# A helical minibinder against a Listeria grayi acetyltransferase

An isoleucine stands out at this site, a hydrophobic side chain on a strand that runs into a glycine-containing loop, with lysines and an arginine close by. It belongs to the target, a GNAT family acetyltransferase from Listeria grayi.

Target sequence: MELQIFQGKTEEKQQVENYLLENTEFTAHPKELIGKDKPERALIKIIVDQELVGFFALDENAMTEFCGEAHLVIRALSISEAHRRKYYAKEALEALPAFVGQHFPKAEVLILAVNHANENGQKLYQKVGFHDTTQRKIGKLGEQFIFKKALG

Starting binder, 68 residues: QSMSSAERAEAAARLEEALREIARALGYLARVPAGNLSEETRRRLEERFARLFDRLHALTGDEDSDWQ

In silico complex, binder last:
């Protein structure tokens, strides 16, 4: 498994177009992310055997109300429904600290907001070392829990 | 004239507080027996939540808040 920064090349856009994700209750299809260019955002591909199996965004310092340290916000993590192994999300999150150390060396914290209703996501993030900060925010689907993982 | 950044932040904080109160009430209603009154109350709260959240979203521009 390898994490790679999405560069916007034609082949990459084609892989995103072919990306199967029908259930977007707690995430966004990668095509939605490609249309939203932000200076603080890097789009990250999850690659297994040269195939795009997953996708997410890292937003630099986008949750300062919850974190005073230099941080990266994880957004819109998904695994393609064409790739049925649920361990890919766990494996990607386990590989992420080393990837961040290489590409975002100033970052000290990984942070995210997970919906109260997304119990599977909460369990996944806790398994890979995120903790519930007890801080909360409100999203479109109701209350979200703020989770953090220290880097280093 | 548009709101200042301080005015937007204060309005957003008030909307967030109201949304938390509605979410708490909806959580309580999920635990009581279903009935015509409780279903009408739930529907009214859901509609109010949607309206207030649209206003919060317009103030903050945080389109990614539900992406987890």
């Amino acid at each position: 498994m390898e994490l790679q920064i999405f560069q916007g090349k034609t082949e990459e856009k084609q892989q995103v177009e072919n990306y199967l994700l029908e259930n977007t209750e707690f995430t966004a299809h990668p095509k939605e992310l490609i249309g939203k260019d932000k200076p603080e955002r890097a789009l990250i591909k999850i690659i297994v055997d040269q195939e795009l199996v997953g996708f997410f965004a890292l937003d630099e310092n986008a949750m300062t109300e919850f974190c005073g340290e230099a941080h990266l916000v994880i957004r819109a993590l998904s695994i393609s429904e064409a790739h049925r192994r649920k361990y890919y999300a766990k494996e990607a999150l386990e590989a992420l600290p080393a990837f961040v150390g290489q590409h975002f060396p100033k970052a000290e914290v990984l942070i995210l907001a997970v919906n109260h209703a997304n119990e599977n996501g909460q369990k996944l993030y806790q398994k890979v070392g995120f903790h519930d900060t007890t801080q909360r925010k409100i999203g479109k689907l109701g209350e979200q829990f703020i989770f953090k993982k220290a880097l280093g | 004239q548009s709101m200042s950044s301080a005015e937007r932040a204060e309005a957003a904080a008030r909307l967030e507080e109201a949304l938390r109160e509605i979410a708490r009430a909806l959580g309580y209603l999920a635990r009581v027996p279903a009935g015509n009154l409780s279903e009408e109350t739930r529907r009214r709260l859901e509609e109010r939540f949607a309206r207030l959240f649209d206003r919060l979203h317009a103030l903050t521009g945080d389109e990614d808040s539900d992406w987890q």

That isoleucine is Ile138. The binder surrounds it with Leu19 and Arg20 from helix 1 and Phe49 and Phe53 from helix 2, while an acidic tail, residues 62 to 68, reaches across neighbouring basic residues. Every structure and outcome here comes from prediction, so effects on binding are plausible estimates that nobody has measured. Each round mutates the working design, the best so far, and is compared with it.

## Helix 1 and the acidic tail

Round 1 makes p.Arg20Tyr, where the binder's arginine rests against target Ile138. The ranking is essentially unchanged. Tyrosine spreads over the target's Arg136, Lys137, Ile138 and Glu143 and hydrogen-bonds to the backbone at 136 and 137. The contacts do not explain why this broader footprint gains nothing, and the starting sequence remains the working design.

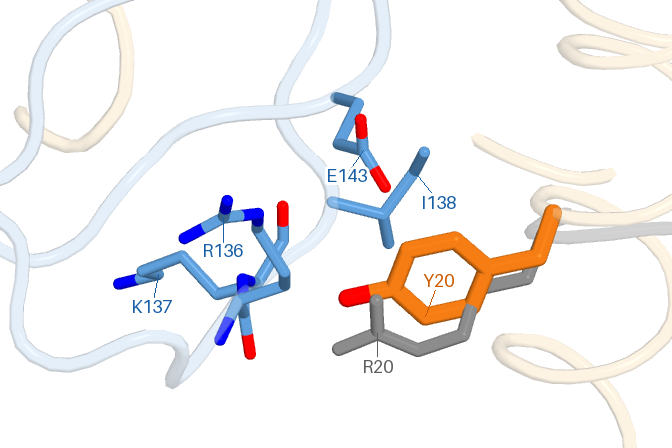
Binder p.Arg20Tyr, with the old side chain gray, the new one orange, and target Arg136, Lys137, Ile138 and Glu143 blue. Only one of the repeated predictions is pictured each time, with dashes for its possible hydrogen bonds; some don't hold up in repeat predictions, and the text doesn't count them.

In round 2, p.Asp62Trp replaces a tail residue that forms a salt bridge with target Lys137. This variant ranks lower and is dropped. It cannot be placed reliably on the target, perhaps because a bulky, neutral ring suits these basic surroundings less well than a small carboxylate.

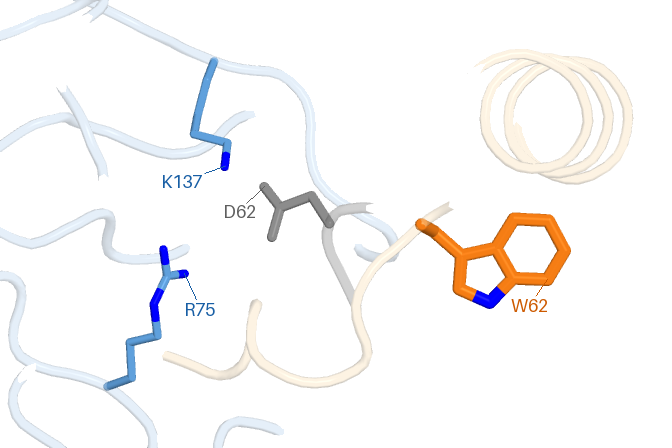
Binder p.Asp62Trp near target Arg75 and Lys137.

Round 3 reverses a charge with p.Asp66Arg. The aspartate lies against target Gly139 and Lys140 and hydrogen-bonds to the backbone of Lys140 and Leu141. The variant ranks about level and is not kept. Arginine finds other partners, the backbone of target Thr27 and the carboxylate of Glu32, while binder Trp67 loses its backbone bond to Ala76. The tail seems to trade one set of contacts for another.

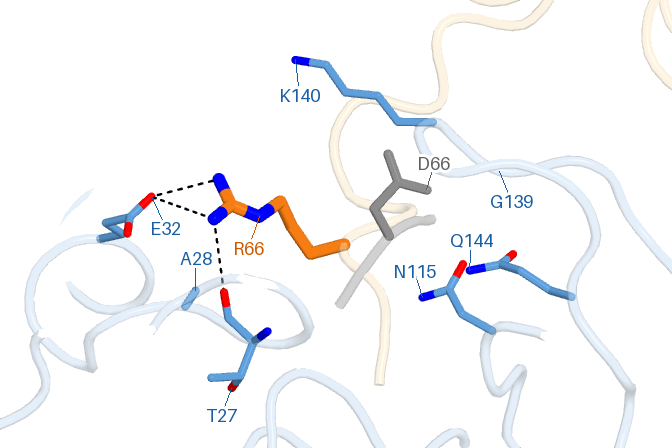
Binder p.Asp66Arg with target residues including Thr27, Glu32, Gly139 and Lys140.

## Helix 2 and the end of the tail

Round 4 pairs p.Phe53Tyr with p.Asp66Gly. Binder Phe53 covers target Ile138, Gly139 and Lys140, and Asp66 holds the same loop. A weaker binder is expected, and both mutations are discarded. No dependable pose emerges. The added hydroxyl may be awkward to bury, or glycine may loosen the tail, but the two effects cannot be separated.

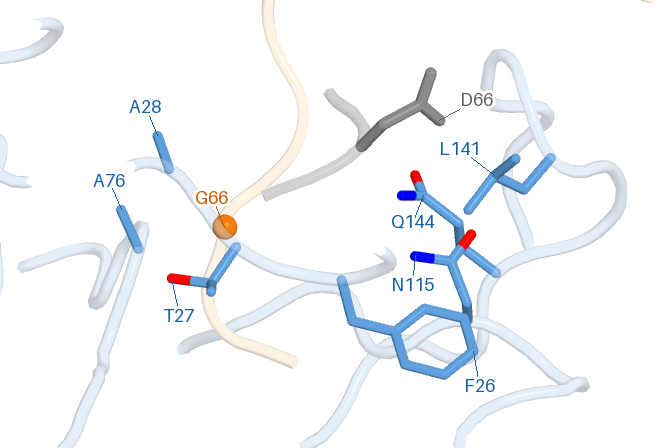
Binder p.Asp66Gly, overlaid on the working design's pose, near target Phe26, Thr27, Leu141 and Gln144.

Round 5 combines p.Phe49Tyr and p.Gln68Trp. Binder Phe49 touches target Ile138 and Lys140; Gln68 hydrogen-bonds with Phe26, Ile74, Asn115 and Tyr125 and sits against Ala113 and Val114. The ranking holds steady, so the working design stands. In a shifted pose, Tyr49 bonds to the target's Gly139 backbone and touches Gly142, Trp68 lies against Arg75 and Ala76, and the Asp62 salt bridge disappears. Gains and losses plausibly cancel.

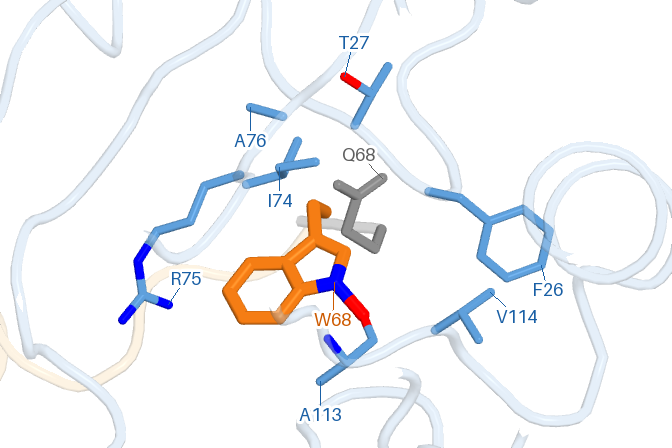
Binder p.Gln68Trp among target residues including Phe26, Ile74, Arg75 and Ala76.

## The face around Ile138 and its flanking charges

Round 6 puts p.Glu16Pro and p.Leu19Pro into helix 1, where the binder's Glu16 only grazes target Ile138 and Leu19 sits against it. The pair ranks lower and is set aside. The binding mode becomes uncertain. Proline lacks the amide hydrogen that a helix needs, so two in close succession probably distort this one.

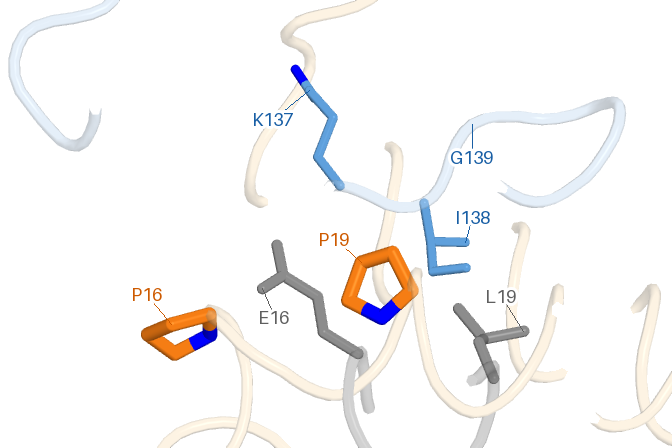
Binder p.Leu19Pro and p.Glu16Pro, overlaid on the working design's pose, beside target Lys137, Ile138 and Gly139.

For round 7, p.Arg20Gln changes the binder's contact with target Ile138, and p.Glu63Arg changes the residue salt-bridged to Lys36. The result is expected to be a weaker binder and is not retained. It has no well-defined placement. Arginine facing lysine could be repulsive, although the glutamine may also contribute.

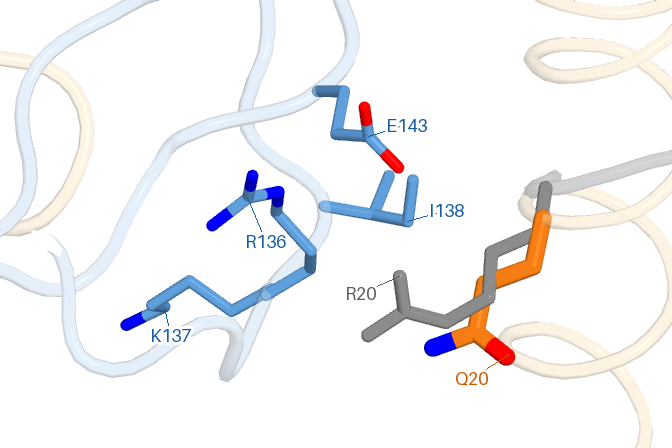
Binder p.Arg20Gln beside target Arg136, Lys137, Ile138 and Glu143.

Round 8 makes the same two positions hydrophobic, with p.Arg20Met at target Ile138 and p.Glu63Leu at Lys36. Again the variant ranks lower and is left behind. Its pose is unresolved. Leucine cannot form a salt bridge, so simply losing the acid might matter, though methionine's share is unknown.

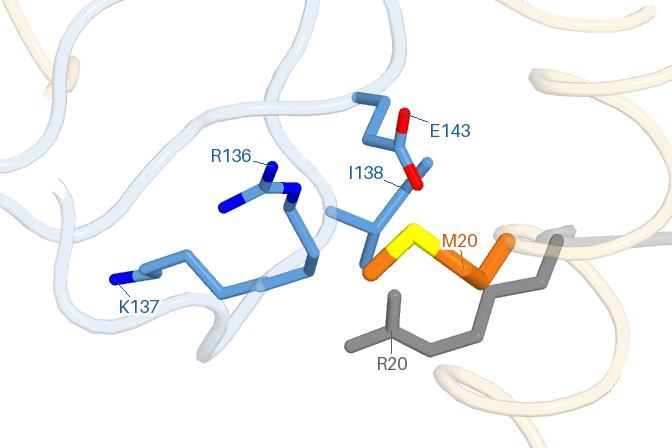
Binder p.Arg20Met beside target Arg136, Lys137, Ile138 and Glu143.

In round 9, p.Glu63Phe and p.Gln68Leu replace the binder's partner for target Lys36 and the glutamine bonded to Asn115, Tyr125 and their neighbours. The prediction is for weaker binding, and neither is kept. No trustworthy complex results. Both side chains give up polar interactions, and either loss could unsettle the tail.

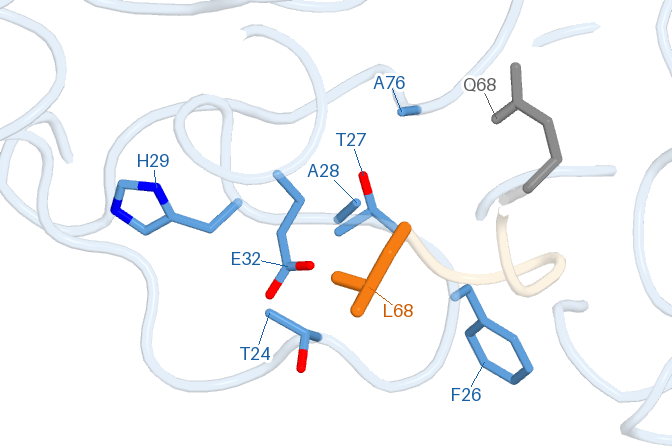
Binder p.Gln68Leu, overlaid on the working design's pose, near target Phe26, Thr27, Ala28 and Ala76.

Round 10 tries p.Arg20Ile with p.Phe49Leu. Both original binder residues touch target Ile138, and Phe49 also meets Lys140. This combination ranks below the working design, which stays. With no reliable pose to inspect, I can only suggest that the smaller side chains cover Ile138 less completely.

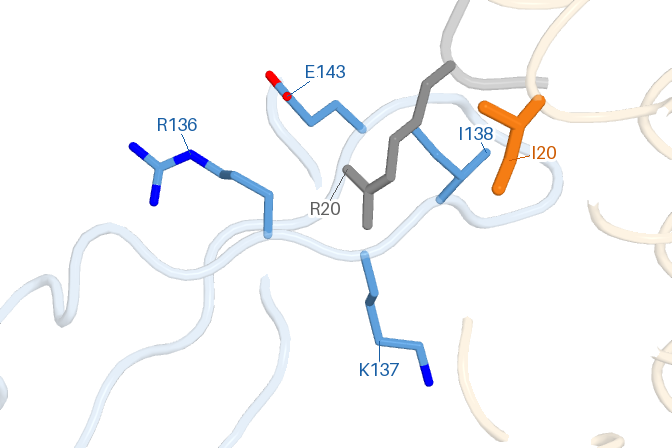
Binder p.Arg20Ile beside target Arg136, Lys137, Ile138 and Glu143.

## The terminal residue

Round 11 makes p.Gln68Glu alone, changing the amide amid target Phe26, Ile74, Asn115 and Tyr125 into an acid. The ranking hardly moves, and glutamine stays. Glutamate hydrogen-bonds with target Asn115, Asn118 and the Ala76 backbone, while binder Ser65 and Trp67 lose their bonds to Gln144 and Ala76. The tail again appears to have alternative arrangements of similar value.

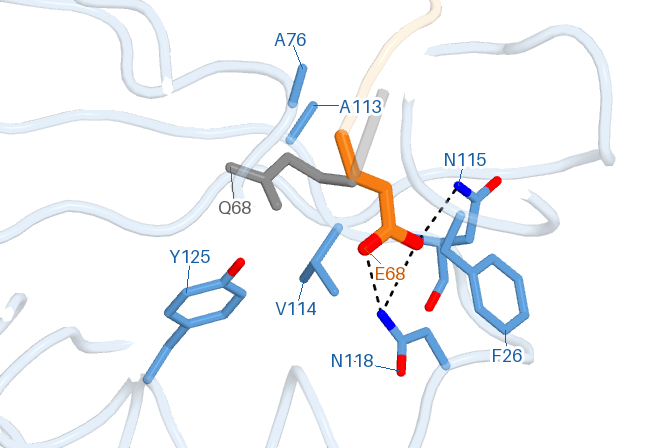
Binder p.Gln68Glu among target residues including Phe26, Ala76, Asn115, Asn118 and Tyr125.

## Both sides of the Ile138 strand and loop

Round 12 introduces p.Arg20Trp at the binder arginine that leans on target Ile138. The variant ranks higher and becomes the working design. Tryptophan lies across the target's Arg136, Lys137, Ile138 and Glu143. Tyrosine reached the same residues without benefit, so aromatic character alone is insufficient. The larger indole probably covers the isoleucine and the aliphatic stems of its charged neighbours more fully.

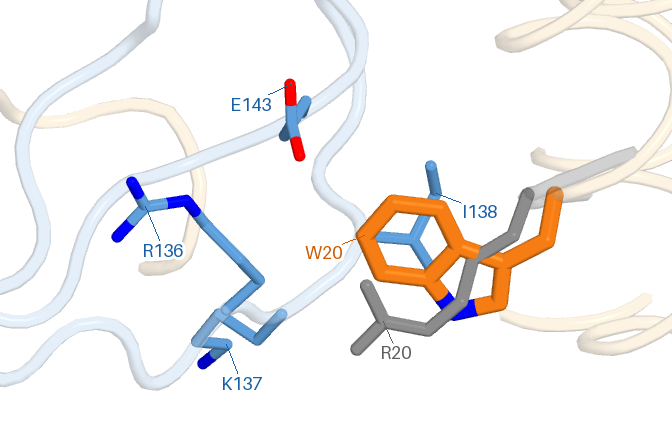
Binder p.Arg20Trp beside target Arg136, Lys137, Ile138 and Glu143.

With Trp20 in place, round 13 tests p.Glu16Lys, at a binder residue that just brushes target Ile138. Predicted binding is about the same, and the mutation is not adopted. Lysine makes no persistent target contact, which suggests a peripheral position where charge matters little.

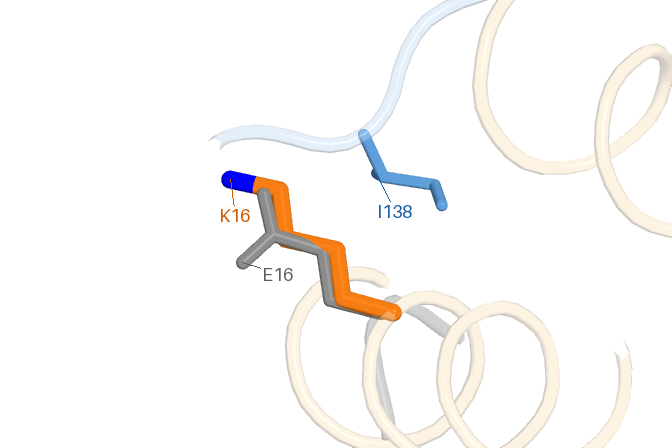
Binder p.Glu16Lys near target Ile138.

Round 14 makes p.Asp66Asn, where the binder's aspartate touches target Lys140 and bonds to the backbone of Lys140 and Leu141. The two designs rank alike, so aspartate remains. Asparagine keeps the Lys140 interactions and loses the Leu141 bond. Taken with the arginine variant, this implies that position 66 does not need a negative charge.

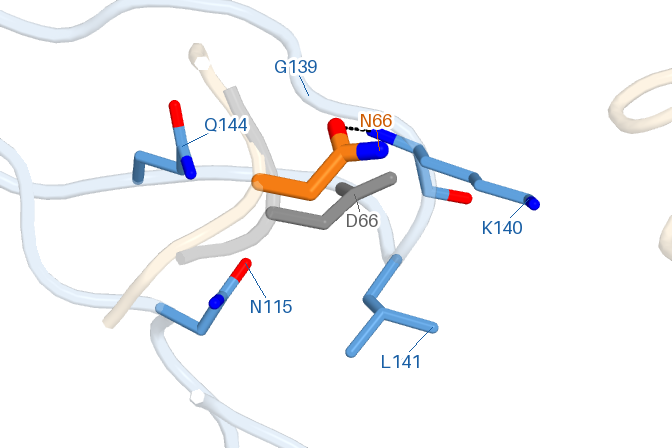
Binder p.Asp66Asn with target Asn115, Gly139, Lys140, Leu141 and Gln144.

Round 15 joins p.Leu19Phe, at the binder's contact with target Ile138, to p.Glu63Lys, at its salt bridge with Lys36. The variant ranks far lower and is dropped. Its position on the target is uncertain. Crowding by the ring and repulsion between lysines are both possible causes.

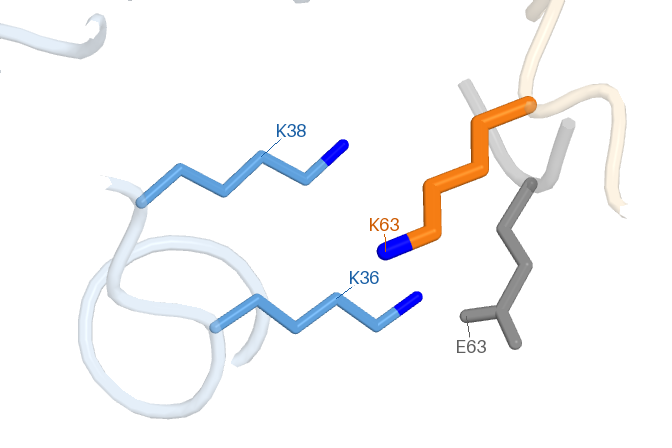
Binder p.Glu63Lys, overlaid on the working design's pose, near target Lys36 and Lys38.

In round 16, p.Leu19Tyr alone replaces the binder leucine against target Ile138. A much weaker binder is expected, so leucine stays. No convincing pose is found, and here a single mutation is responsible. I infer a snug spot that suits a branched aliphatic side chain better than a ring, consistent with the phenylalanine variant.

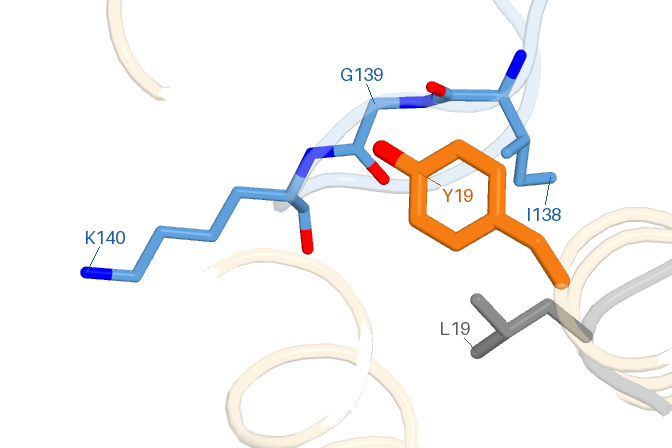
Binder p.Leu19Tyr, overlaid on the working design's pose, beside target Ile138, Gly139 and Lys140.

Round 17 combines p.Glu63Met, at the binder's partner for target Lys36, with p.Asp66Asn, at its contact with Lys140 and Leu141. The design ranks far lower and is not carried forward. It too lacks a dependable pose. Because asparagine alone made little difference, suspicion falls on losing Glu63, although the mutations could act together.

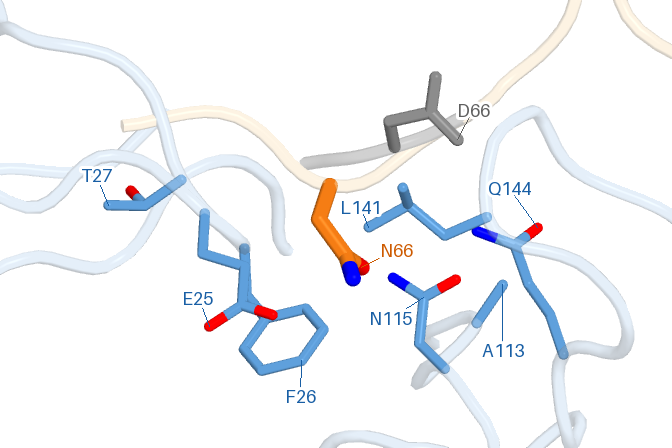
Binder p.Asp66Asn, overlaid on the working design's pose, near target Phe26, Asn115, Leu141 and Gln144.

## The loop after helix 1

Round 18 makes p.Tyr28Leu and p.Leu29Val, in binder loop residues that have no steady contact with the target. The variant ranks far higher and becomes the working design. Leu28 now touches target Gly142 and hydrogen-bonds through its backbone to His116 and Glu143, while Val29 rests against Glu143. Binder Ala30 joins in, bonding to Glu143 through its backbone and touching Phe145.

The smaller side chains may let the loop settle along the target's strand, though neither mutation can be credited alone. The gain comes even though binder Asp64 loses its salt bridge to Arg41, Glu63 loses Lys36, and Asp62 moves near the like-charged target Glu65.

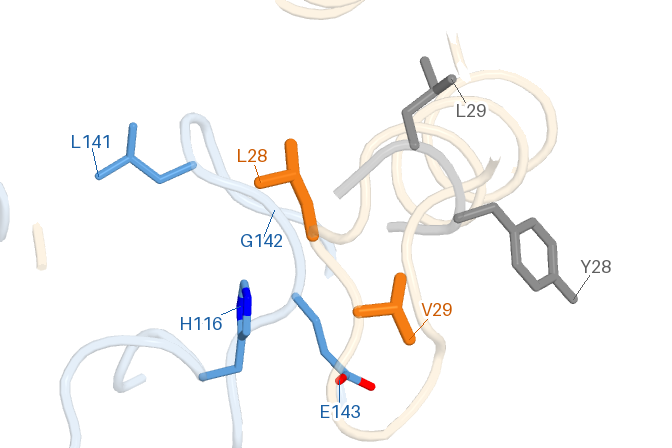
Binder p.Tyr28Leu and p.Leu29Val, with the old binder overlaid on the new pose, beside target His116, Leu141, Gly142 and Glu143.

## What the target wants

The best design overall carries p.Arg20Trp, p.Tyr28Leu and p.Leu29Val. It ranks far higher than the start, and its interface is predicted with confidence.

Final binder: QSMSSAERAEAAARLEEALWEIARALGLVARVPAGNLSEETRRRLEERFARLFDRLHALTGDEDSDWQ

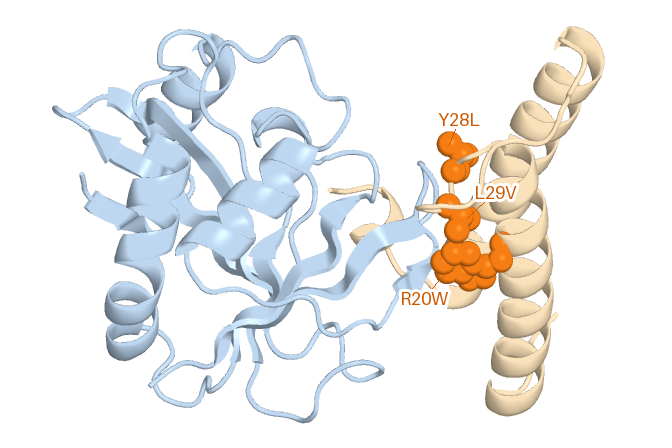
The final complex, with the target pale blue, the binder pale orange and side chains that differ from the start as orange spheres.

The predictions favor a close hydrophobic fit around target Ile138, with leucine at binder position 19 and tryptophan at 20. Phe49 and Phe53 cover the stretch from Ile138 to Lys140, although neither was varied alone. The predictions also favor leucine and valine at binder positions 28 and 29, with the loop's backbone bonded to target His116 and Glu143.

In the tail, an acid looks preferable at binder position 63, which finally pairs with target Lys38. Every replacement there ranks lower, though always alongside another mutation. Binder Trp67 and Gln68 still meet target Ala76 and Phe26, and positions 16, 66 and 68 tolerate some substitution. The predictions argue against prolines in helix 1, an aromatic ring at 19, tryptophan at 62, and giving up the negative charge at 63.